Mutations in an antibody Fv directed at a Rhizobium AsnC family regulator

The Fv covered a surface formed by a helix, the loop following it, and neighbouring strand and loop segments of an AsnC family transcriptional regulator from Rhizobium. The target sequence may represent a single domain of that protein.

Target: MHPIFVQLQCAPGKTYEVADAVYQTELVSELYSTSGEYDLMLKVYIQEGQDIGKFINDNIANIPGIVRSLTTLTFKAF

Starting Fv: VH: QVQLVESGGGVVQPGRSLRLSCASSGFTLSDYNIHWVRQPPGKGLEWVAFIPRNGIKSYYSDSVKGRFTISRDNSKNTVYLQMNSLRAEDTALYYCARASRKEGSPFYMDYWGQGTLVTVSS VL: EIVLTQSPSSLSASVQDRVTITCRASQVVLSFLAWFQQKPGKAPKLLIYAADNLQSGVPSRFRGSGSGTDFTLTISSLQPEDFATYYCQQTLFPPRTFGGGTKVDIK

Predicted complex (target, then binder):
């Protein structure tokens, strides 16, 4: 089993507020602040057969303070 | 001293409603996620629901989704479980538990109440 | 939903025995597995989180191990206060299911 990665760009001054909201969903295995175009990196494990787009929309993308997100699917861990 | 005290259990007929309360003391409720876990008499533990500390979106097991609603009133240091359309299989001792996380670890339920008994029978 | 199968469902042991309890998950849960102890008439008590981390205040005779689908709780030298029912719980995917329990009784 391997994760997906979600990067979040947060509104100015909102990164820690967004991180806290993501954190308390209990759905994200790892959460990091990052440099560059995005502010947060999420490592998320998705249950077999789960709709990834719906999962993100229902649990992550609806959090206030997110400007945009990028979801990176993975296919194999080495 | 961290304490959680459940109340509101009782005997009810199928199809009726109950509201359980989980009163907290010895910690700041608004800092923690709260879970409900139930245990049918003589049986194992079953996760029911949790509410994040910000209260924005709660999560439910499939067995109770659409029938149960978890809510919190941080000003009263209390979490509620509204149980509608109760069924015989909802008969259990209901615990509330707080969840915490050390940096880099998953959430875990570190403190539990003693439970409140709900009996659903004709 | 992920089914956790505990083995054995019950066992009898003497004080000072080494006791091993297993928990097998129906899907990979990585290291997102907790162990709880429950004495009769009491609420569950957290023993182990993240498969192998000992909760504060839990005696060092308790040890968790495993990852993926196969997990073990070991009590290196059973004490009189350890006679209880033990539950595993996976914490990776909702619903956060529990195992069926393992009852440890005096032999």
């Amino acid at each position: 089993m391997h994760p997906i990665f979600v990067q979040l760009q947060c509104a100015p001054g909102k990164t820690y507020e967004v991180a806290d909201a993501v954190y308390q969903t209990e759905l994200v295995s790892e959460l990091y602040s990052t440099s560059g175009e995005y502010d947060l990196m999420l490592k998320v494990y998705i249950q077999e057969g789960q709709d990834i787009g719906k999962f993100i929309n229902d649990n992550i993308a609806n959090i206030p303070g997110i400007v945009r997100s990028l979801t990176t699917l993975t296919f194999k861990a080495f | 001293q961290v304490q959680l005290v459940e109340s509101g259990g009782g005997v009810v007929q199928p199809g009726r409603s109950l509201r359980l309360s989980c009163a907290s003391s010895g910690f700041t409720l608004s800092d923690y996620n709260i879970h409900w876990v139930r245990q049918p008499p003589g049986k194992g533990l079953e996760w029911v629901a949790f509410i994040p500390r910000n209260g924005i979106k709660s999560y439910y097991s499939d067995s109770v989704k659409g029938r149960f609603t978890i809510s919190r009133d941080n000003s009263k240091n209390t979490v509620y479980l509204q149980m509608n359309s109760l069924r015989a299989e909802d008969t259990a001792l209901y615990y509330c538990a707080r969840a915490s996380r050390k940096e880099g670890s998953p959430f875990y339920m570190d403190y539990w109440g003693q439970g409140t008994l709900v009996t659903v029978s004709s | 939903e992920i089914v956790l199968t505990q083995s054995p469902s019950s066992l009898s042991a003497s004080v000072q025995d080494r006791v091993t309890i297993t928990c097998r998950a129906s899907q990979v849960v990585l290291s997102f597995l907790a162990w709880f102890q429950q004495k009769p008439g009491k609420a569950p008590k957290l023993l182990i989180y993240a498969a192998d981390n000992l909760q504060s205040g839990v005696p060092s005779r308790f040890r968790g191990s495993g990852s993926g689908t196969d997990f073990t709780l070991t009590i290196s030298s059973l004490q009189p206060e350890d006679f209880a029912t033990y539950y595993c719980q996976q914490t990776l995917f909702p619903p956060r299911t529990f195992g069926g329990g393992t009852k440890v009784d005096i032999k």

All structures and effects on binding were computed from a model, and none was measured. Each candidate was made from, and compared with, the best design so far, called the parent. Numbering is sequential along each chain. Antibody residues are marked VH or VL, and unmarked residues belong to the target.

1. VH F50W, VH P52A and VL F93W together were predicted to bind far worse. In the parent, VH F50 and VH P52 of CDR-H2 lay against T25/E26 and Q24, respectively, while VL F93 of CDR-L3 touched M1, Y45, I46 and Q47. The candidate could not be placed reliably on the target, so the effect of each mutation remained unknown. The starting design stayed the parent.

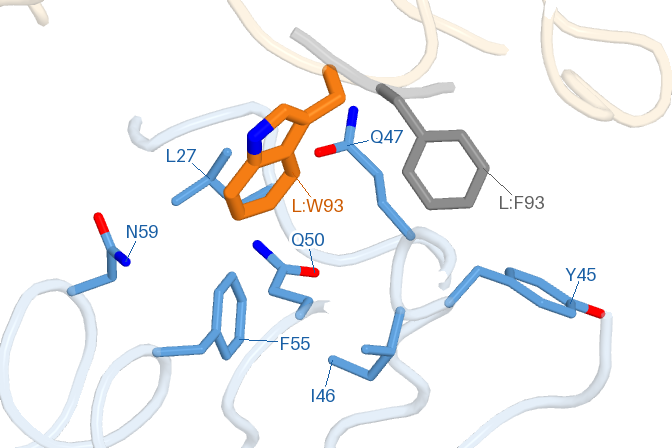
VL F93W is shown near target L27, Y45, I46 and Q47, with the old side chain gray, the new one orange and target residues blue. Each close-up shows one of several predicted models, with close polar atoms joined by dashes; only those that persist from model to model count as bonds in the text.

2. With VL L92W in CDR-L3, predicted affinity fell. Leucine had rested on M1 and Y45, whereas tryptophan rested on S29 and Y45. The large, rigid ring may have fitted this spot less well, and the mutation was dropped.

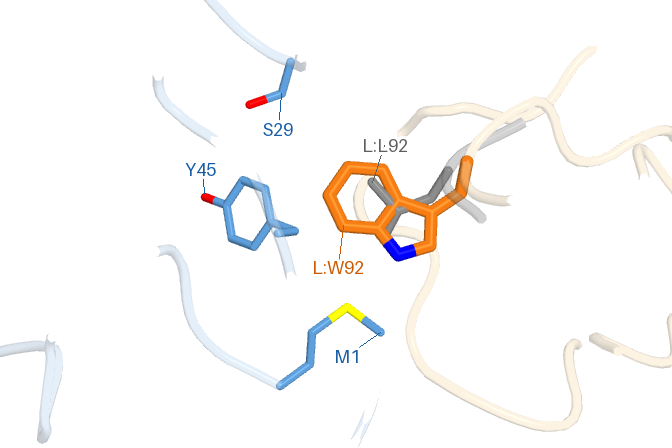
VL L92W is shown with target M1, S29 and Y45.

3. Combining VH N33A, VH Y59W and VL L92V made the modelled interaction much weaker. VH N33 in CDR-H1 had hydrogen-bonded to E26 and the Q24 backbone, which an alanine side chain cannot do. VH Y59 in CDR-H2 had touched L27 and hydrogen-bonded to N59, and VL L92 had contacted M1 and Y45. No dependable binding arrangement emerged to separate these effects, and none of the mutations was kept.

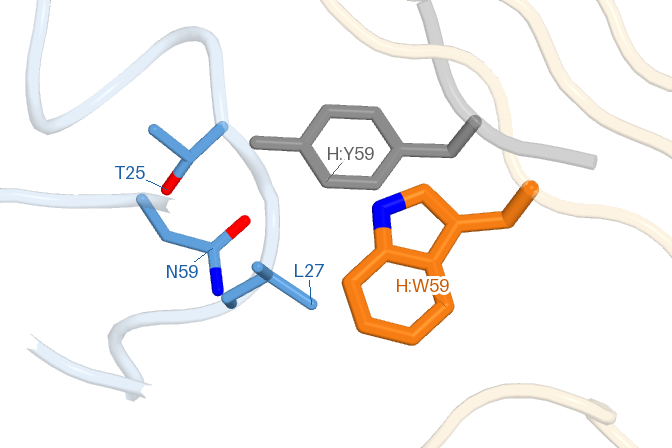
VH Y59W is shown with target T25, L27 and N59.

4. VH F107P, VL L92P and VL F93I left predicted affinity about the same. In CDR-H3, proline retained the phenylalanine's contacts with Y23 and E26 but lost Q24. VL P92 touched S29 instead of M1 and Y45, and VL I93 reached only Y45. A new hydrogen bond from the VH K102 backbone to Y23 may have offset the reduced packing. The parent was retained.

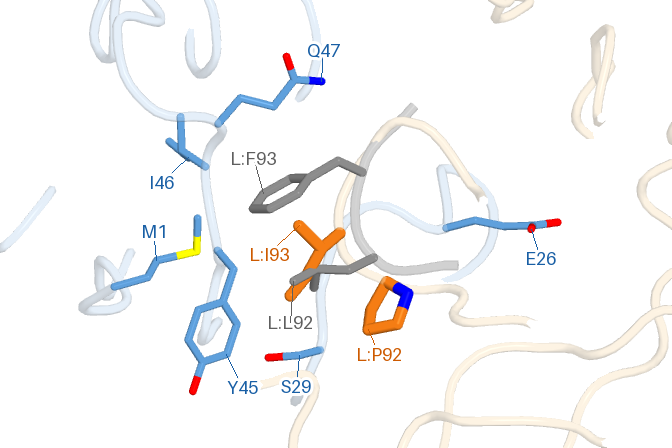
VL F93I and VL L92P are shown with target M1, E26, S29, Y45, I46 and Q47.

5. VH N33F alone was predicted to be very harmful, and the model found no reliable position for the Fv. Phenylalanine cannot reproduce the asparagine's hydrogen bonds to E26 and the Q24 backbone, and its bulk probably crowded this polar site. It was rejected.

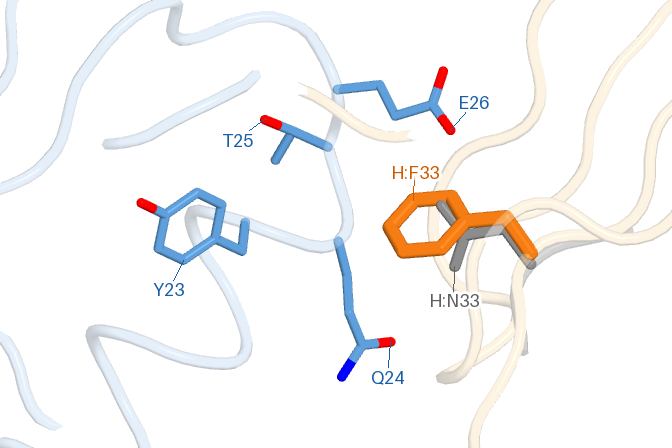
VH N33F is shown with target Y23, Q24, T25 and E26.

6. The CDR-H3 mutation VH R101K was predicted to be harmless, though it brought no gain. Lysine lay against Y23 as arginine had, suggesting that either long, positively charged side chain could serve there. Arginine was kept.

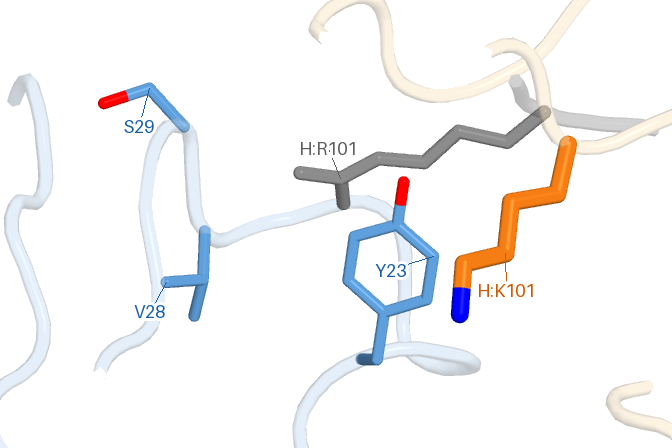
VH R101K is shown with target Y23, V28 and S29.

7. Predicted affinity rose with VH P106M in CDR-H3. Proline had made no consistent contact with the target, whereas methionine packed against S29, and VL F32 lost its own contact with that residue. The longer, flexible side chain probably covered this patch more effectively. This candidate became the parent.

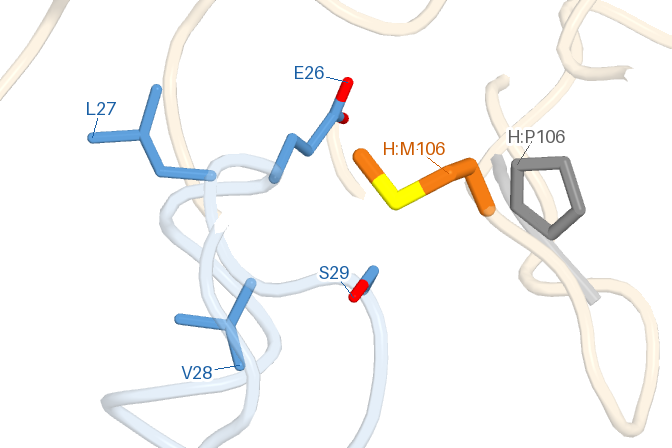
VH P106M is shown with target E26, L27, V28 and S29.

8. The candidate carrying VH R101S and VL R96Y had much lower predicted affinity. Serine still touched Y23 but lacked the hydrogen bond that VH R101 made to it in the current parent. In CDR-L3, tyrosine preserved the arginine's hydrogen bond to the E26 backbone, and VH S105 gained one to the V28 backbone. Removing positive charge near the acidic E26 may have contributed, although neither mutation was tested alone. Both were discarded.

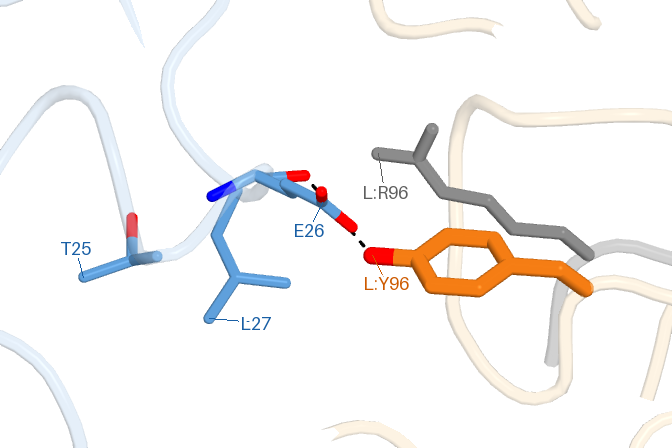
VL R96Y is shown with target T25, E26 and L27.

9. VL L30I with VL R96L was predicted to bind worse. In CDR-L1, isoleucine kept the leucine's contact with Y45 but lost M1. VL L96 only grazed E26, without the arginine's hydrogen bond to its backbone. As in candidate 8, the result was consistent with a preference for positive charge at VL 96, but the accompanying mutation left this uncertain. The parent stood.

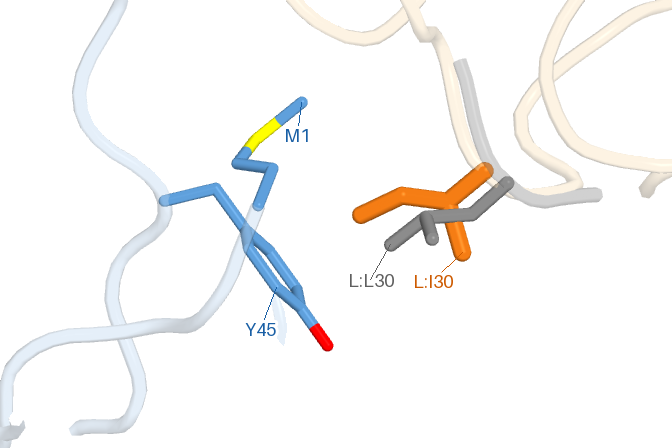
VL L30I is shown with target M1 and Y45.

10. The modelled interaction weakened sharply with VH N33T. Threonine hydrogen-bonded to E26 and packed against it, but no longer bonded to the Q24 backbone. Hydrogen bonds from VH N54 to Q24 and from VH K57 to the D58 backbone also disappeared, while VL L92 gained contact with M1. Taken with candidates 3 and 5, this suggested that the site needed the asparagine amide to bridge Q24 and E26. Asparagine was retained.

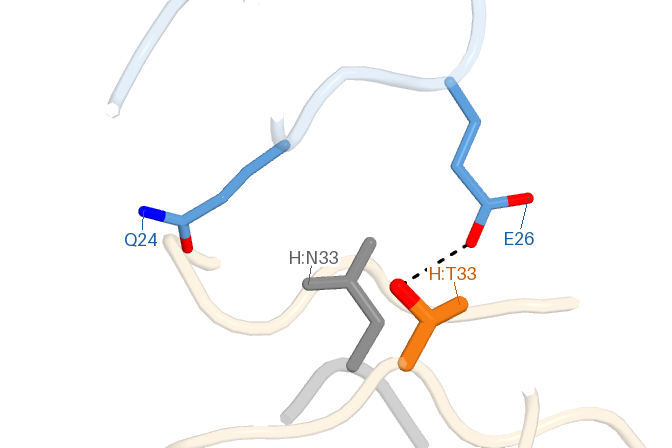
VH N33T is shown with target Q24 and E26.

11. VH F50A lowered predicted affinity. The aromatic ring had covered T25 and E26, and alanine made no lasting target contact. VH N33 gained packing on E26, but hydrogen bonds from VH Y59 to N59 and from VH R101 to Y23 were lost. The ring probably both filled space and steadied the surrounding interface, and it stayed in the design.

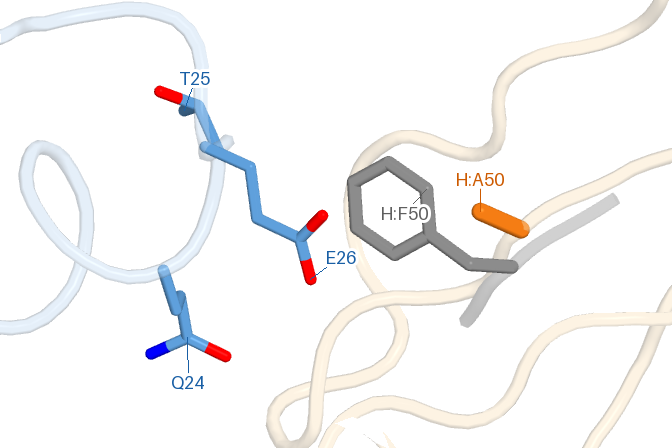
VH F50A is shown with target Q24, T25 and E26.

12. Together, the CDR-H3 mutations VH A99V and VH F107P were predicted to be helpful. Valine, like alanine, scarcely reached E26, and proline kept the contact with E26 while giving up Y23. VH R101 gained hydrogen bonds to the backbones of Y23 and V28, and VH N33 packed against E26, although VH Y59 lost its bond to N59. Proline restricts backbone motion, so the benefit may have come from a better loop shape. VH F107P had also appeared in the neutral candidate 4, and neither mutation could be credited individually. Both were carried forward.

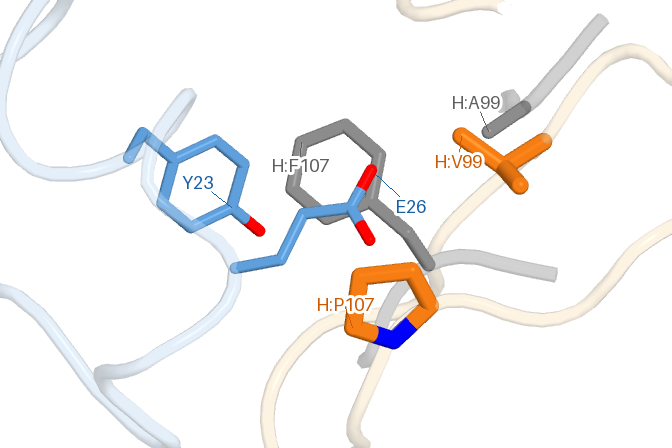
VH F107P and VH A99V are shown with target Y23 and E26.

13. With VH R53Y, VH N54S and VL P94L, the modelled interaction became stronger. In CDR-H2, tyrosine replaced the arginine's salt bridge to D20 with a hydrogen bond and packing, and preserved the contacts with Q24. Serine maintained the asparagine's backbone and side-chain hydrogen bonds to Q24, though not its packing. In CDR-L3, leucine lay against L27 as proline had. VH F50 gained packing on T25, while VL R96 lost packing on E26. Fuller coverage of the helix and of the hydrophobic L27 was a plausible explanation, but the contributions were not separated. All three mutations entered the parent.

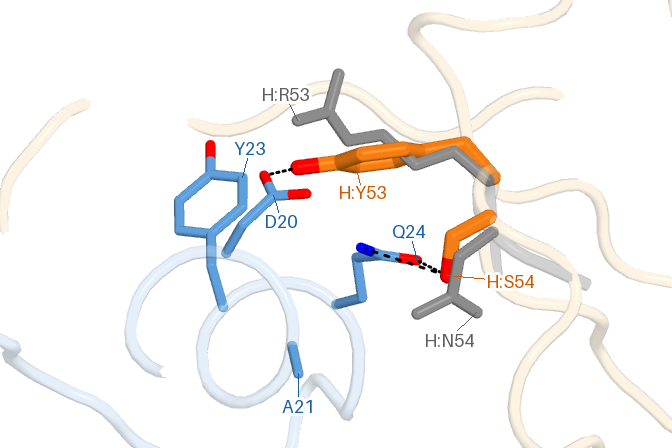
VH R53Y and VH N54S are shown with target D20, A21, Y23 and Q24.

14. VH I56N and VL T91S produced essentially no change in predicted affinity. In CDR-H2, isoleucine had only brushed A21, and asparagine brushed A21 and Q24. Neither residue at VL 91 in CDR-L3 made sustained target contact. Such marginal involvement probably explained the tolerance, and the parent was kept.

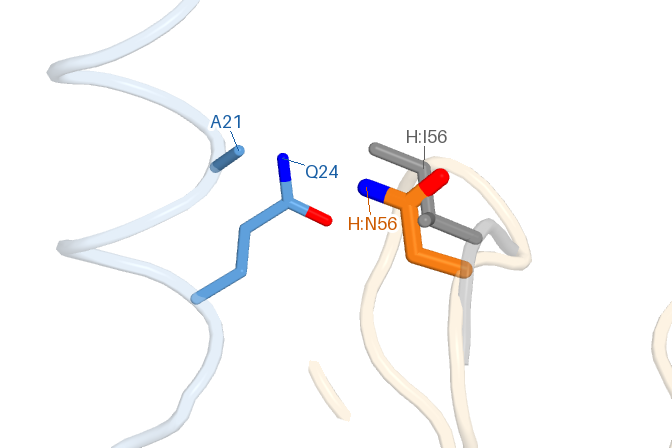
VH I56N is shown with target A21 and Q24.

15. For VH S54A with VL L94D, predicted affinity fell steeply. Alanine removed the hydroxyl that had hydrogen-bonded to Q24, and aspartate put a negative charge where leucine had met the hydrophobic L27. Either could have been damaging, but the modelled complex was too uncertain to tell. Neither was adopted.

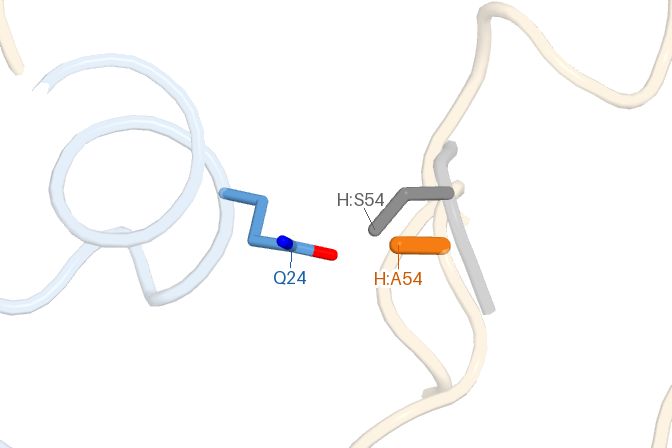
VH S54A is shown with target Q24.

Candidate 13 was the best design overall. It carried VH R53Y, VH N54S, VH A99V, VH P106M, VH F107P and VL P94L, had a confidently modelled interface, and was predicted to bind far better than the starting Fv.

Final Fv: VH: QVQLVESGGGVVQPGRSLRLSCASSGFTLSDYNIHWVRQPPGKGLEWVAFIPYSGIKSYYSDSVKGRFTISRDNSKNTVYLQMNSLRAEDTALYYCARVSRKEGSMPYMDYWGQGTLVTVSS VL: EIVLTQSPSSLSASVQDRVTITCRASQVVLSFLAWFQQKPGKAPKLLIYAADNLQSGVPSRFRGSGSGTDFTLTISSLQPEDFATYYCQQTLFLPRTFGGGTKVDIK

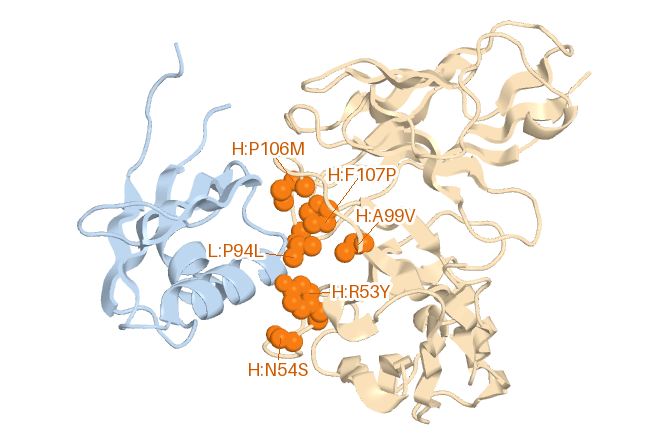
The final complex is shown with the target pale blue, the Fv pale orange and side chains that differ from the start as orange spheres.

Overall, the predictions favored a polar network centred on target Q24 and E26, surrounded by close packing. Single mutations gave the clearest support for asparagine at VH 33, bridging those residues, for phenylalanine at VH 50, over T25 and E26, and for methionine at VH 106, against S29 and, in the final design, L27. Arginine or lysine suited VH 101 beside Y23. Evidence from combined mutations favored arginine at VL 96 near E26, tyrosine at VH 53 against D20, a hydrogen-bonding side chain at VH 54 facing Q24, leucine at VL 94 on L27, and valine with proline at VH 99 and VH 107. VL L30, VL L92 and VL F93 supplied nonpolar cover around M1 and Y45, although some loss there was tolerated in candidate 4. The predictions argued against replacing VH N33, shrinking VH F50 to alanine or enlarging VL L92 to tryptophan and, less certainly, against removing the charge at VL 96 or placing an acidic side chain beside L27.